# Antibody replacements against a RelE/ParE family toxin

The target is a bacterial type II toxin-antitoxin system toxin of the RelE/ParE family.

Target sequence: MRVVRYHPEAREEFLRQVAWYAGFSTRLAERYDRAVRKAEVQAAEAPEQWPPYSFRTRRIIDRTFKFSLVYFHNENEIYVVALAPMQRKPAYWKARLSDG

Starting antibody Fv, with heavy (HC) and light (LC) chains each numbered sequentially: VH: EVQLQESGPSLVKPSQTLSLTCSVTGDSKSSGILSWIRKFPGNKLEYMGYIIFETMTQYHPSLKSRISITRDTSKNQYYLQLNSVTTEDTATYYCARGNLEYWGQGTSVTVSS VL: DIVLTQSPATLSVTPGDSVSLSCRASQSVDDFLHWYQQKSHESPRLLIKYASTSLSGIPSRFSGSGSGTDFTLSINSVETEDFGMYFCQQEDINGDTFGGGTKLEIK

Predicted complex (target, then binder):
């Protein structure tokens, strides 16, 4: 099974969103965490089944928590570049690709 | 503006490894996706693969068993290796950045005894 | 592999004519289809990305349309610098592929 890795800013997005939901209830934060993990498993198991997105990424949309798991993939790994909220400007994460 | 320059041998013998370098210069606001593309005699273009984030590579399935794309972190240079070449690998090789937005001038490689 | 079939293979026109170049995919690529121009002794140049989005600096006489399997590059009022090869390219379903090209030449 492919290893899942996160861009540091995508990891920050995850942690920030978990904390935000936890402010309402621990149960809501746990549901969000499960939704993200489900998307990770979906990407790792069959990365090519999910729609292509900009800049050679693919995305998995979660309609309950309204985010997209935006990722690159190869045979060994999934690299998550964003947990993109639906209300953010498309490709706001583009700067993360210029890692030099 | 970003500029790309391919370099390497123009002649390689069958069964050897083709090694090419892409040197990237200039300030770029484009994505860091670095791709290799080749053009065969007869104007057929083939996408070979890309690298991003130092080690995230994606290769065309037909080349997976013998291609490697790497980056030198201390230089803004990228490398293509293609193992076990045959005469069918004779082509002009290009590197491109920003998901094929900026292209190098290309380097011609002939595979021949 | 997704096969991209470009037609016609050669298109002979007089400057000032308007033309349409076709790219047909063997299966849907949604809008992940890009167009390139390559003049003699030059590298390819990206003209249109995602079927219809022009890059900055591309003359407005170039436009792209289509989705799914049928795509068109249109050139309104061809200029002498437009002669050369035109390629379509699909992005990343089972490996990127390019079409065989359309040669735009002077009549």
């Amino acid at each position: 099974m492919r290893v899942v890795r996160y861009h540091p800013e995508a990891r920050e997005e995850f942690l920030r969103q978990v904390a935000w939901y936890a402010g309402f209830s621990t149960r809501l934060a746990e549901r969000y965490d499960r939704a993200v993990r489900k998307a990770e498993v979906q990407a790792a198991e069959a990365p090519e089944q999910w729609p292509p997105y900009s800049f050679r990424t693919r995305r998995i949309i979660d309609r309950t928590f309204k985010f997209s798991l935006v990722y690159f993939h190869n045979e060994n790994e999934i690299y998550v570049v964003a947990l993109a909220p639906m209300q953010r400007k498309p490709a706001y994460w583009k700067a993360r690709l210029s890692d030099g | 503006e970003v500029q790309l320059q391919e370099s390497g041998p123009s002649l390689v013998k069958p069964s050897q490894t083709l090694s090419l370098t892409c040197s990237v210069t200039g300030d770029s606001k484009s994505s860091g996706i670095l791709s290799w593309i080749r053009k065969f005699p007869g104007n057929k273009l083939e996408y070979m693969g890309y690298i991003i984030f130092e080690t995230m590579t994606q290769y065309h399935p037909s080349l997976k068993s013998r291609i490697s794309i790497t980056r030198d972190t201390s230089k803004n240079q990228y490398y293509l290796q293609l193992n076990s070449v045959t005469t069918e690998d004779t082509a002009t090789y290009y590197c491109a950045r920003g998901n094929l937005e900026y292209w190098g001038q290309g380097t011609s490689v002939t595979v021949s005894s | 592999d997704i096969v991209l079939t470009q037609s016609p293979a050669t298109l002979s026109v007089t400057p000032g004519d308007s033309v349409s170049l076709s790219c047909r995919a063997s299966q849907s690529v949604d809008d992940f289809l890009h167009w390139y121009q390559q003049k003699s002794h030059e590298s390819p140049r990206l003209l249109i990305k995602y079927a219809s989005t022009s890059l900055s600096g591309i003359p407005s006489r170039f436009s792209g349309s289509g989705s799914g399997t049928d795509f068109t590059l249109s050139i309104n009022s061809v200029e002498t610098e437009d002669f050369g090869m035109y390629f379509c390219q699909q992005e990343d379903i089972n490996g990127d592929t390019f079409g065989g090209g359309t040669k735009l030449e002077i009549k």

Every structure and binding effect here comes from computation, not experiment.

## HC F53W+N99F

Is this mutant worth pursuing for binding?

Result: No, it is predicted to bind far worse than the start. HC F53 in CDR-H2 packs against target F72, Y79 and L97, while HC N99 in CDR-H3 hydrogen-bonds to target R56. The mutant has no reliable pose, so either added bulk or the missing amide could be responsible.

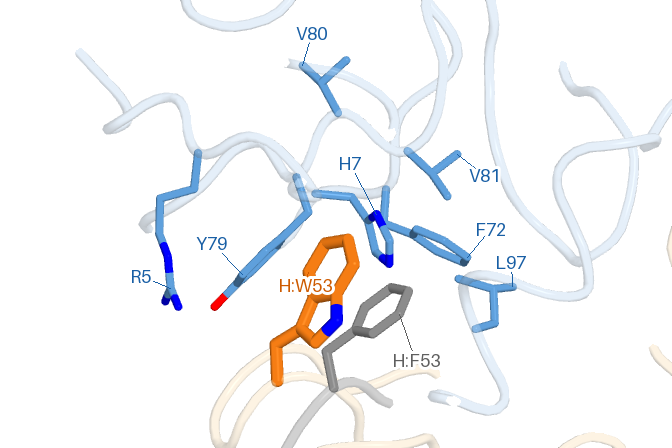
HC F53W near target F72, Y79 and L97, with the old side chain gray, the new orange and target residues blue. The close-ups each come from a single predicted structure, whose polar contacts are dashed; only those that persist from model to model count as bonds in the text.

## HC S30Y + LC D96Y

Judge this mutant: does binding drop?

Result: Yes, predicted binding drops sharply. Originally, HC S30 makes a backbone hydrogen bond to target S98, and LC D96 forms a salt bridge with target R56. Tyrosine cannot supply that charge, but the uncertain pose leaves the cause open.

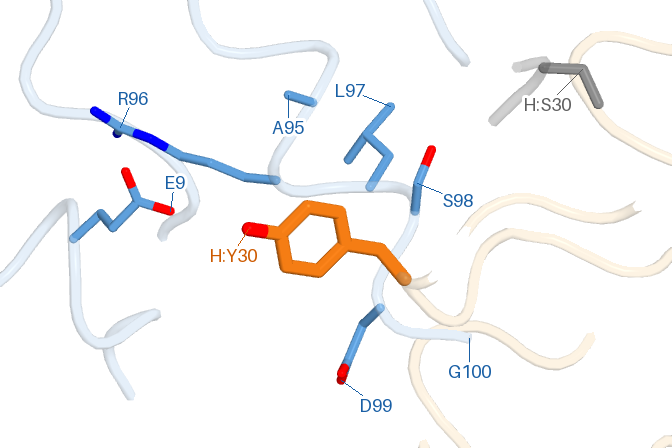
HC S30Y, overlaid on the earlier pose, near target L97, S98 and D99.

## HC F53M+M56I

Would these replacements make the binder better?

Result: Probably not; the model rates it far worse. HC M56 lies across target F72, H73, N74, E77 and Y79, beside HC F53. Both replacements remain hydrophobic, yet no clear pose emerges, suggesting that shape also matters here.

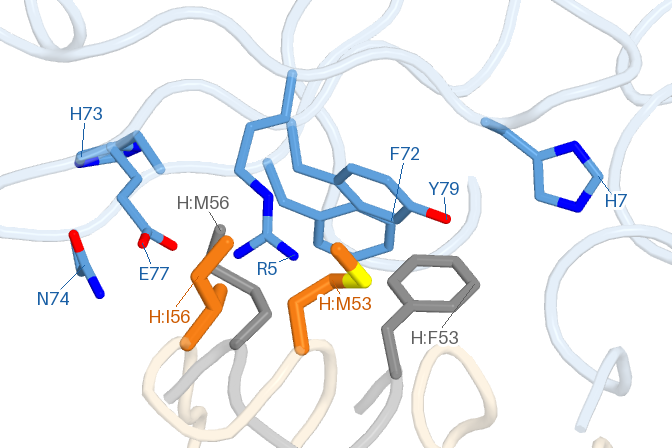
HC F53M+M56I near target F72, N74 and Y79.

## HC Y50L+T57R

Is this pair an upgrade?

Result: No, a large predicted downgrade. In CDR-H2, HC Y50 rests against target R56 and F72, and the HC T57 backbone bonds to target N74. The mutant cannot be placed reliably. Losing an aromatic face beside arginine may hurt, though HC R57 could too.

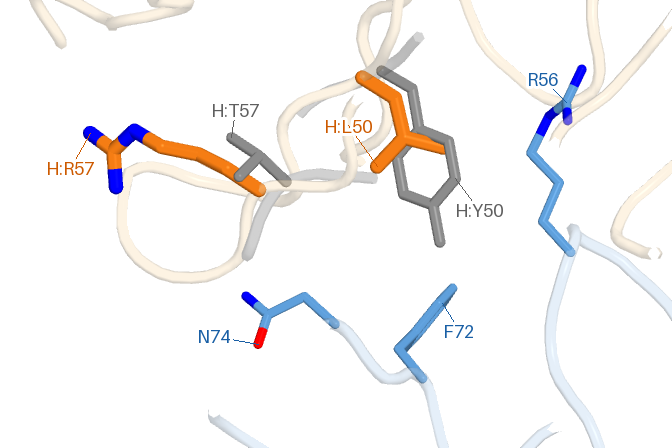
HC Y50L+T57R near target R56, F72 and N74.

## HC S31E+I33F

Is this CDR-H1 mutant worth pursuing?

Result: Yes, it is predicted to bind better and becomes the running best. HC S31 packs only against target L97. Glutamate keeps that contact, reaches target F55 and forms a salt bridge with K94 on a target helix. At HC 33, phenylalanine still meets target R56 but trades F55 for F72. Charge pairing and aromatic packing may both contribute.

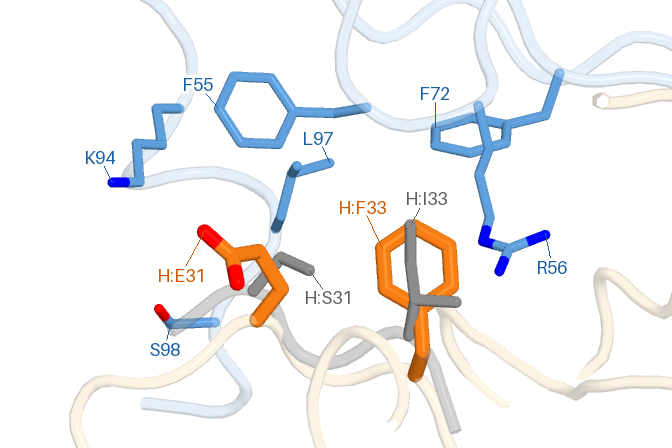
HC S31E+I33F near target F55, R56, F72, K94 and L97.

## HC I52W

Judge HC I52W: does binding drop?

Result: Yes, computed binding falls far below the running best. HC I52 sits against target F72 and L97, and tryptophan leaves no dependable pose. Its large ring system may not fit where the compact isoleucine does.

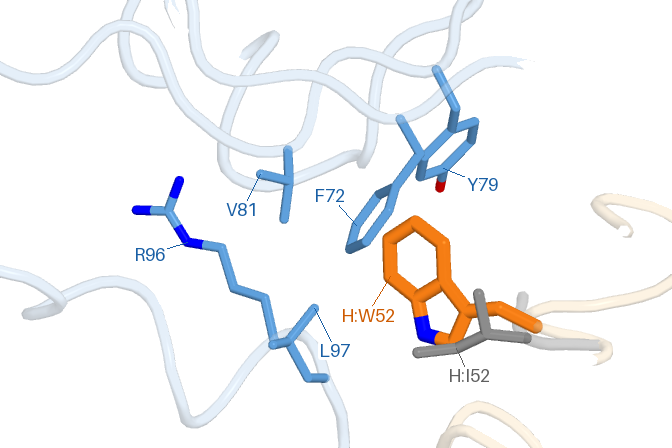
HC I52W near target F72, Y79 and L97.

## HC I52A+N99I

Would this pair improve the binder?

Result: Probably not; it looks far worse in the prediction. Alanine removes most of the side chain touching target F72 and L97, and isoleucine lacks the HC N99 amide that bonds to target R56. With the pose unresolved, neither can be singled out.

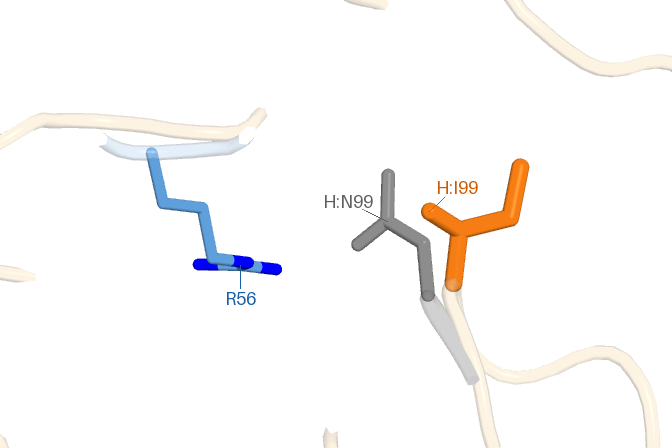
HC N99I, overlaid on the earlier pose, beside target R56.

## HC Y50Q

Is HC Y50Q an upgrade?

Result: No, a steep modelled downgrade. HC Y50 packs against target R56 in the running best, and this replacement alone leaves the placement uncertain. An aromatic ring probably supports arginine's flat, charged end better than glutamine can.

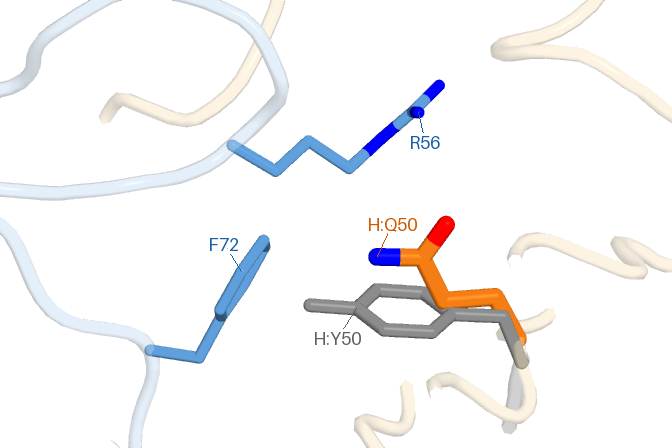
HC Y50Q near target R56 and F72.

## HC F53L + LC Q89E

Is this mutant worth pursuing for binding?

Result: No, expected binding is much weaker. HC F53 now packs against target H7, F72, Y79 and L97, whereas leucine holds only F72 and Y79. In CDR-L3, LC Q89 merely grazes target R56, and glutamate forms a salt bridge with it. That bridge may not cover the lost packing, or may carry its own cost.

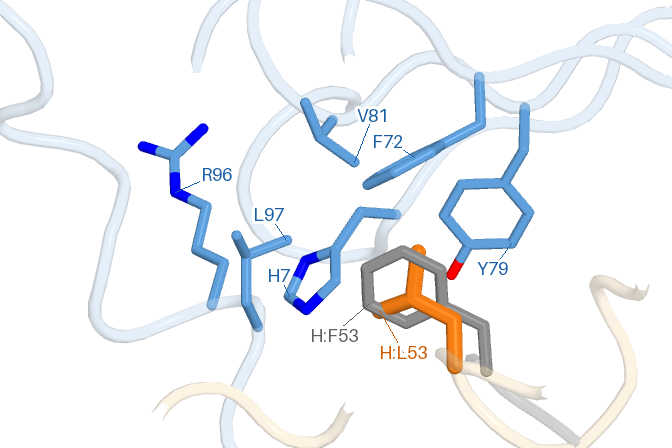
HC F53L near target H7, F72, Y79 and L97.

## HC F53I

Judge HC F53I: does binding drop?

Result: Yes, predicted binding falls steeply. Of phenylalanine's target partners, isoleucine keeps only Y79, and HC E31 also loses target L97. A short, branched side chain apparently cannot span this patch as the ring does.

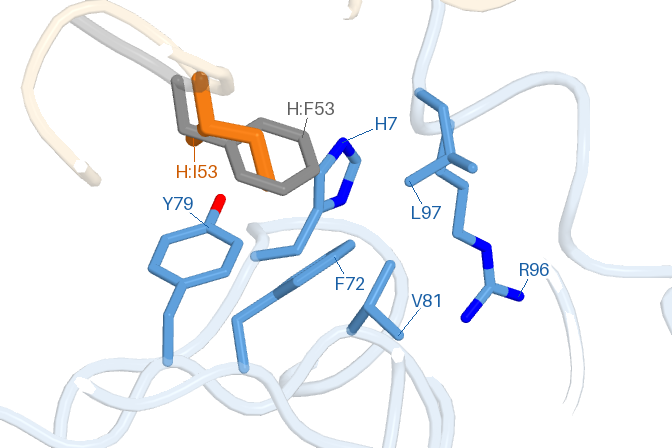
HC F53I near target H7, F72, Y79 and L97.

## HC K29Q+F53I

Would this combination make the binder better?

Result: Probably not; it is modelled as far worse than the running best. HC K29 only brushes target S98, and glutamine finds no lasting partner. HC I53 again reaches only target Y79, and its effect alone could account for the decline.

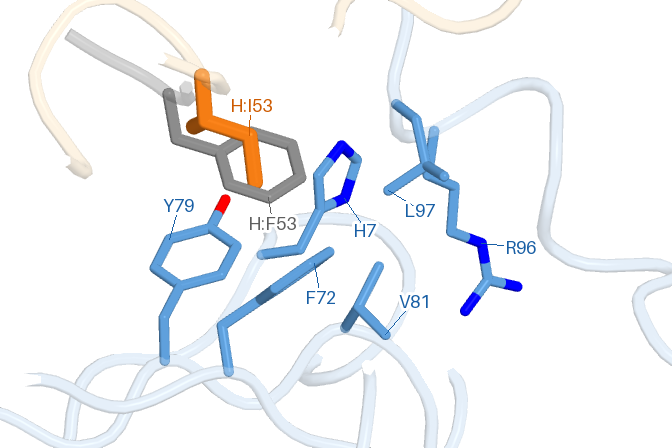
HC F53I in the double mutant, near target F72, Y79 and L97.

## HC Y50D+I52V

Is this pair an upgrade?

Result: No, a large computed downgrade, with no trustworthy pose. Aspartate could in principle pair with target R56, but it removes the ring resting there. Valine shortens the side chain facing target F72 and L97. Either loss of packing might matter.

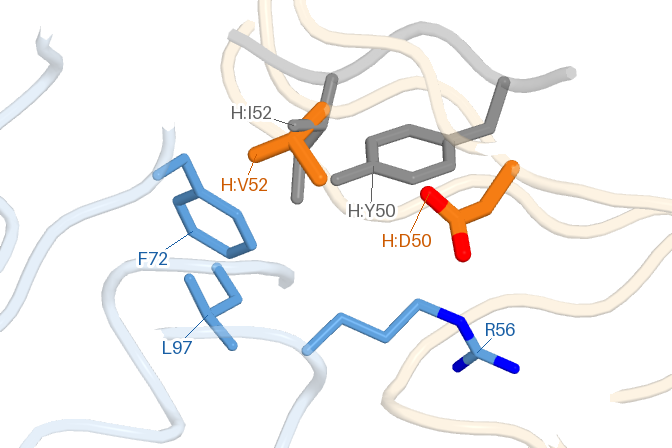
HC Y50D+I52V near target R56, F72 and L97.

## HC M56F+Q58N

Is this CDR-H2 mutant worth pursuing?

Result: Yes, predicted binding improves, making it the running best. HC F56 keeps methionine's target partners, F72, H73, N74, E77 and Y79, and its ring may fit this strand surface more snugly. HC Q58 scarcely reaches target H73, while the shorter asparagine hydrogen-bonds to its backbone. Elsewhere, LC F32 picks up target Y53 and HC I52 loses target F72. The two replacements' contributions cannot be separated.

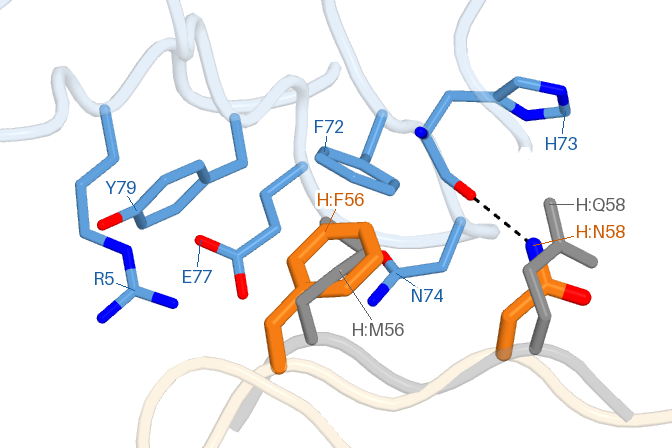
HC M56F+Q58N near target F72, H73, N74, E77 and Y79.

## LC I93S

Judge LC I93S: does binding drop?

Result: No, predicted binding climbs, and this becomes the running best. LC I93 in CDR-L3 hardly meets target R58. Serine packs against and hydrogen-bonds to both R58 and H73, so a small hydroxyl side chain seems to suit these polar target residues. HC S30 also regains its backbone bond to target S98, HC N99 picks up target F55, and HC F33 shifts from target R56 to F55.

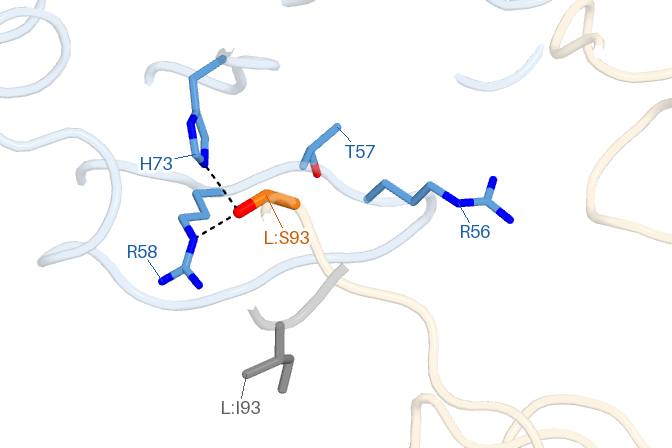
LC I93S near target R58 and H73, with the old binder overlaid on the new pose.

## LC E91L+N94Y

Would these replacements make the binder better?

Result: Probably not; the prediction is far worse. LC E91 hydrogen-bonds to the target backbone at F55 and R56, while leucine only packs against R56. LC N94 touches target E48 and bonds to H73, but tyrosine makes no stable contact. LC D92 and S93 also lose their polar links to target R58. New heavy-chain contacts with target R56 evidently do not compensate.

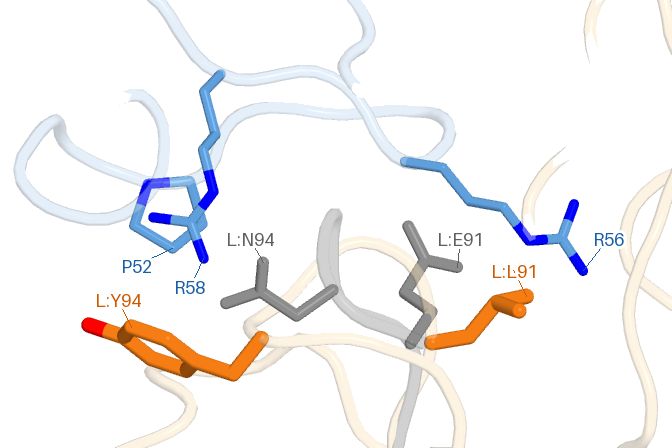
LC E91L+N94Y near target P52, R56 and R58, with the old binder overlaid on the new pose.

## HC F53I + LC S93F

Is this pair an upgrade?

Result: No, a major predicted downgrade. HC I53 keeps target F72, Y79 and L97 this time but misses H7. LC F93 packs against target P52, giving up serine's bonds to R58 and H73. HC E31 also loses target K94 and L97. Since HC F53I is costly alone, the phenylalanine's share is unclear.

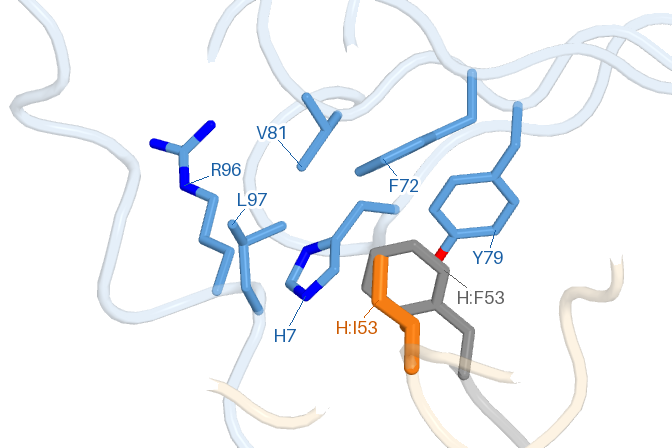
HC F53I in this mutant, near target H7, F72, Y79 and L97.

## LC E91Y

Is LC E91Y worth pursuing for binding?

Result: No, it is expected to bind far worse. Tyrosine packs against target R56 but loses glutamate's bonds to the F55 and R56 backbone. HC F33 and N99 release target F55, and LC D92 loses its salt bridge with target R58. The carboxylate probably anchors this target loop in a way that packing cannot.

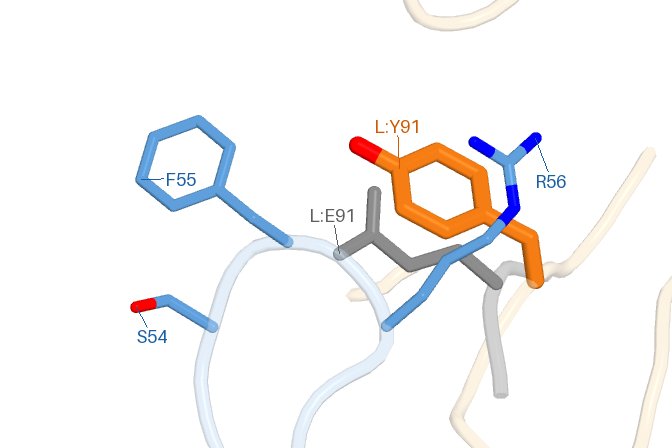
LC E91Y near target S54, F55 and R56.

## HC F33L + LC S93T

Judge this mutant: does binding drop?

Result: Yes, modelled binding drops, so the running best stands. HC F33 touches target F55 and F72, while leucine meets R56 instead. LC T93 preserves serine's bonds to target R58 and H73 and adds packing against R56. Among other shifts, LC E91 loses its bond to the target F55 backbone. The missing ring is the likelier cause, though neither replacement is tested alone.

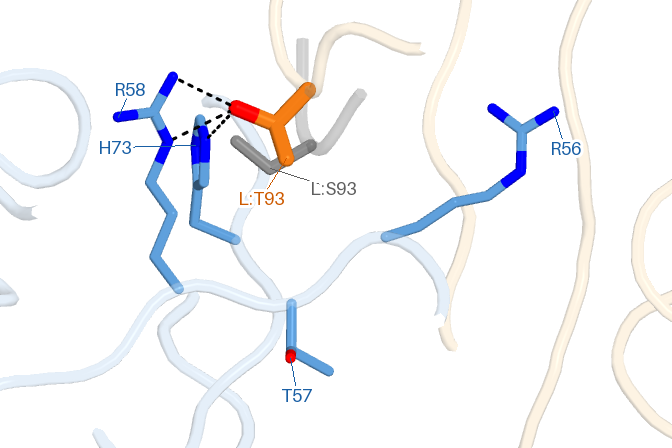
LC S93T near target R56, R58 and H73.

## What this target wants from a binder

The overall best carries HC S31E+I33F+M56F+Q58N and LC I93S. It is predicted to bind far better than the start, with a confidently modelled interface.

Final sequence: VH: EVQLQESGPSLVKPSQTLSLTCSVTGDSKSEGFLSWIRKFPGNKLEYMGYIIFETFTNYHPSLKSRISITRDTSKNQYYLQLNSVTTEDTATYYCARGNLEYWGQGTSVTVSS VL: DIVLTQSPATLSVTPGDSVSLSCRASQSVDDFLHWYQQKSHESPRLLIKYASTSLSGIPSRFSGSGSGTDFTLSINSVETEDFGMYFCQQEDSNGDTFGGGTKLEIK

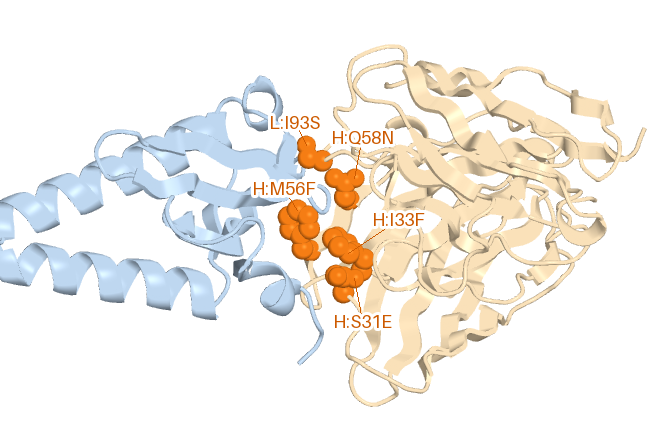
The whole final complex, with the target pale blue, the binder pale orange and replaced side chains as orange spheres.

The predictions favor shape-matched packing around target F72, Y79 and L97: phenylalanine at HC 53, isoleucine at HC 52, and phenylalanines at HC 33 and 56, although those last two arrive in paired replacements.

Around target F55 and R56, they favor an aromatic HC Y50 alongside polar LC E91, LC D96 and HC N99, with the evidence clearest for Y50 and E91. Target R58 and H73 appear to suit short hydrogen-bonding side chains, especially LC S93, supported by HC N58 and LC N94. Acidic HC E31 complements target K94.

The predictions argue against aliphatic side chains at HC 53, tryptophan at HC 52, removing the HC 50 ring, and exchanging CDR-L3's polar contacts for hydrophobic bulk.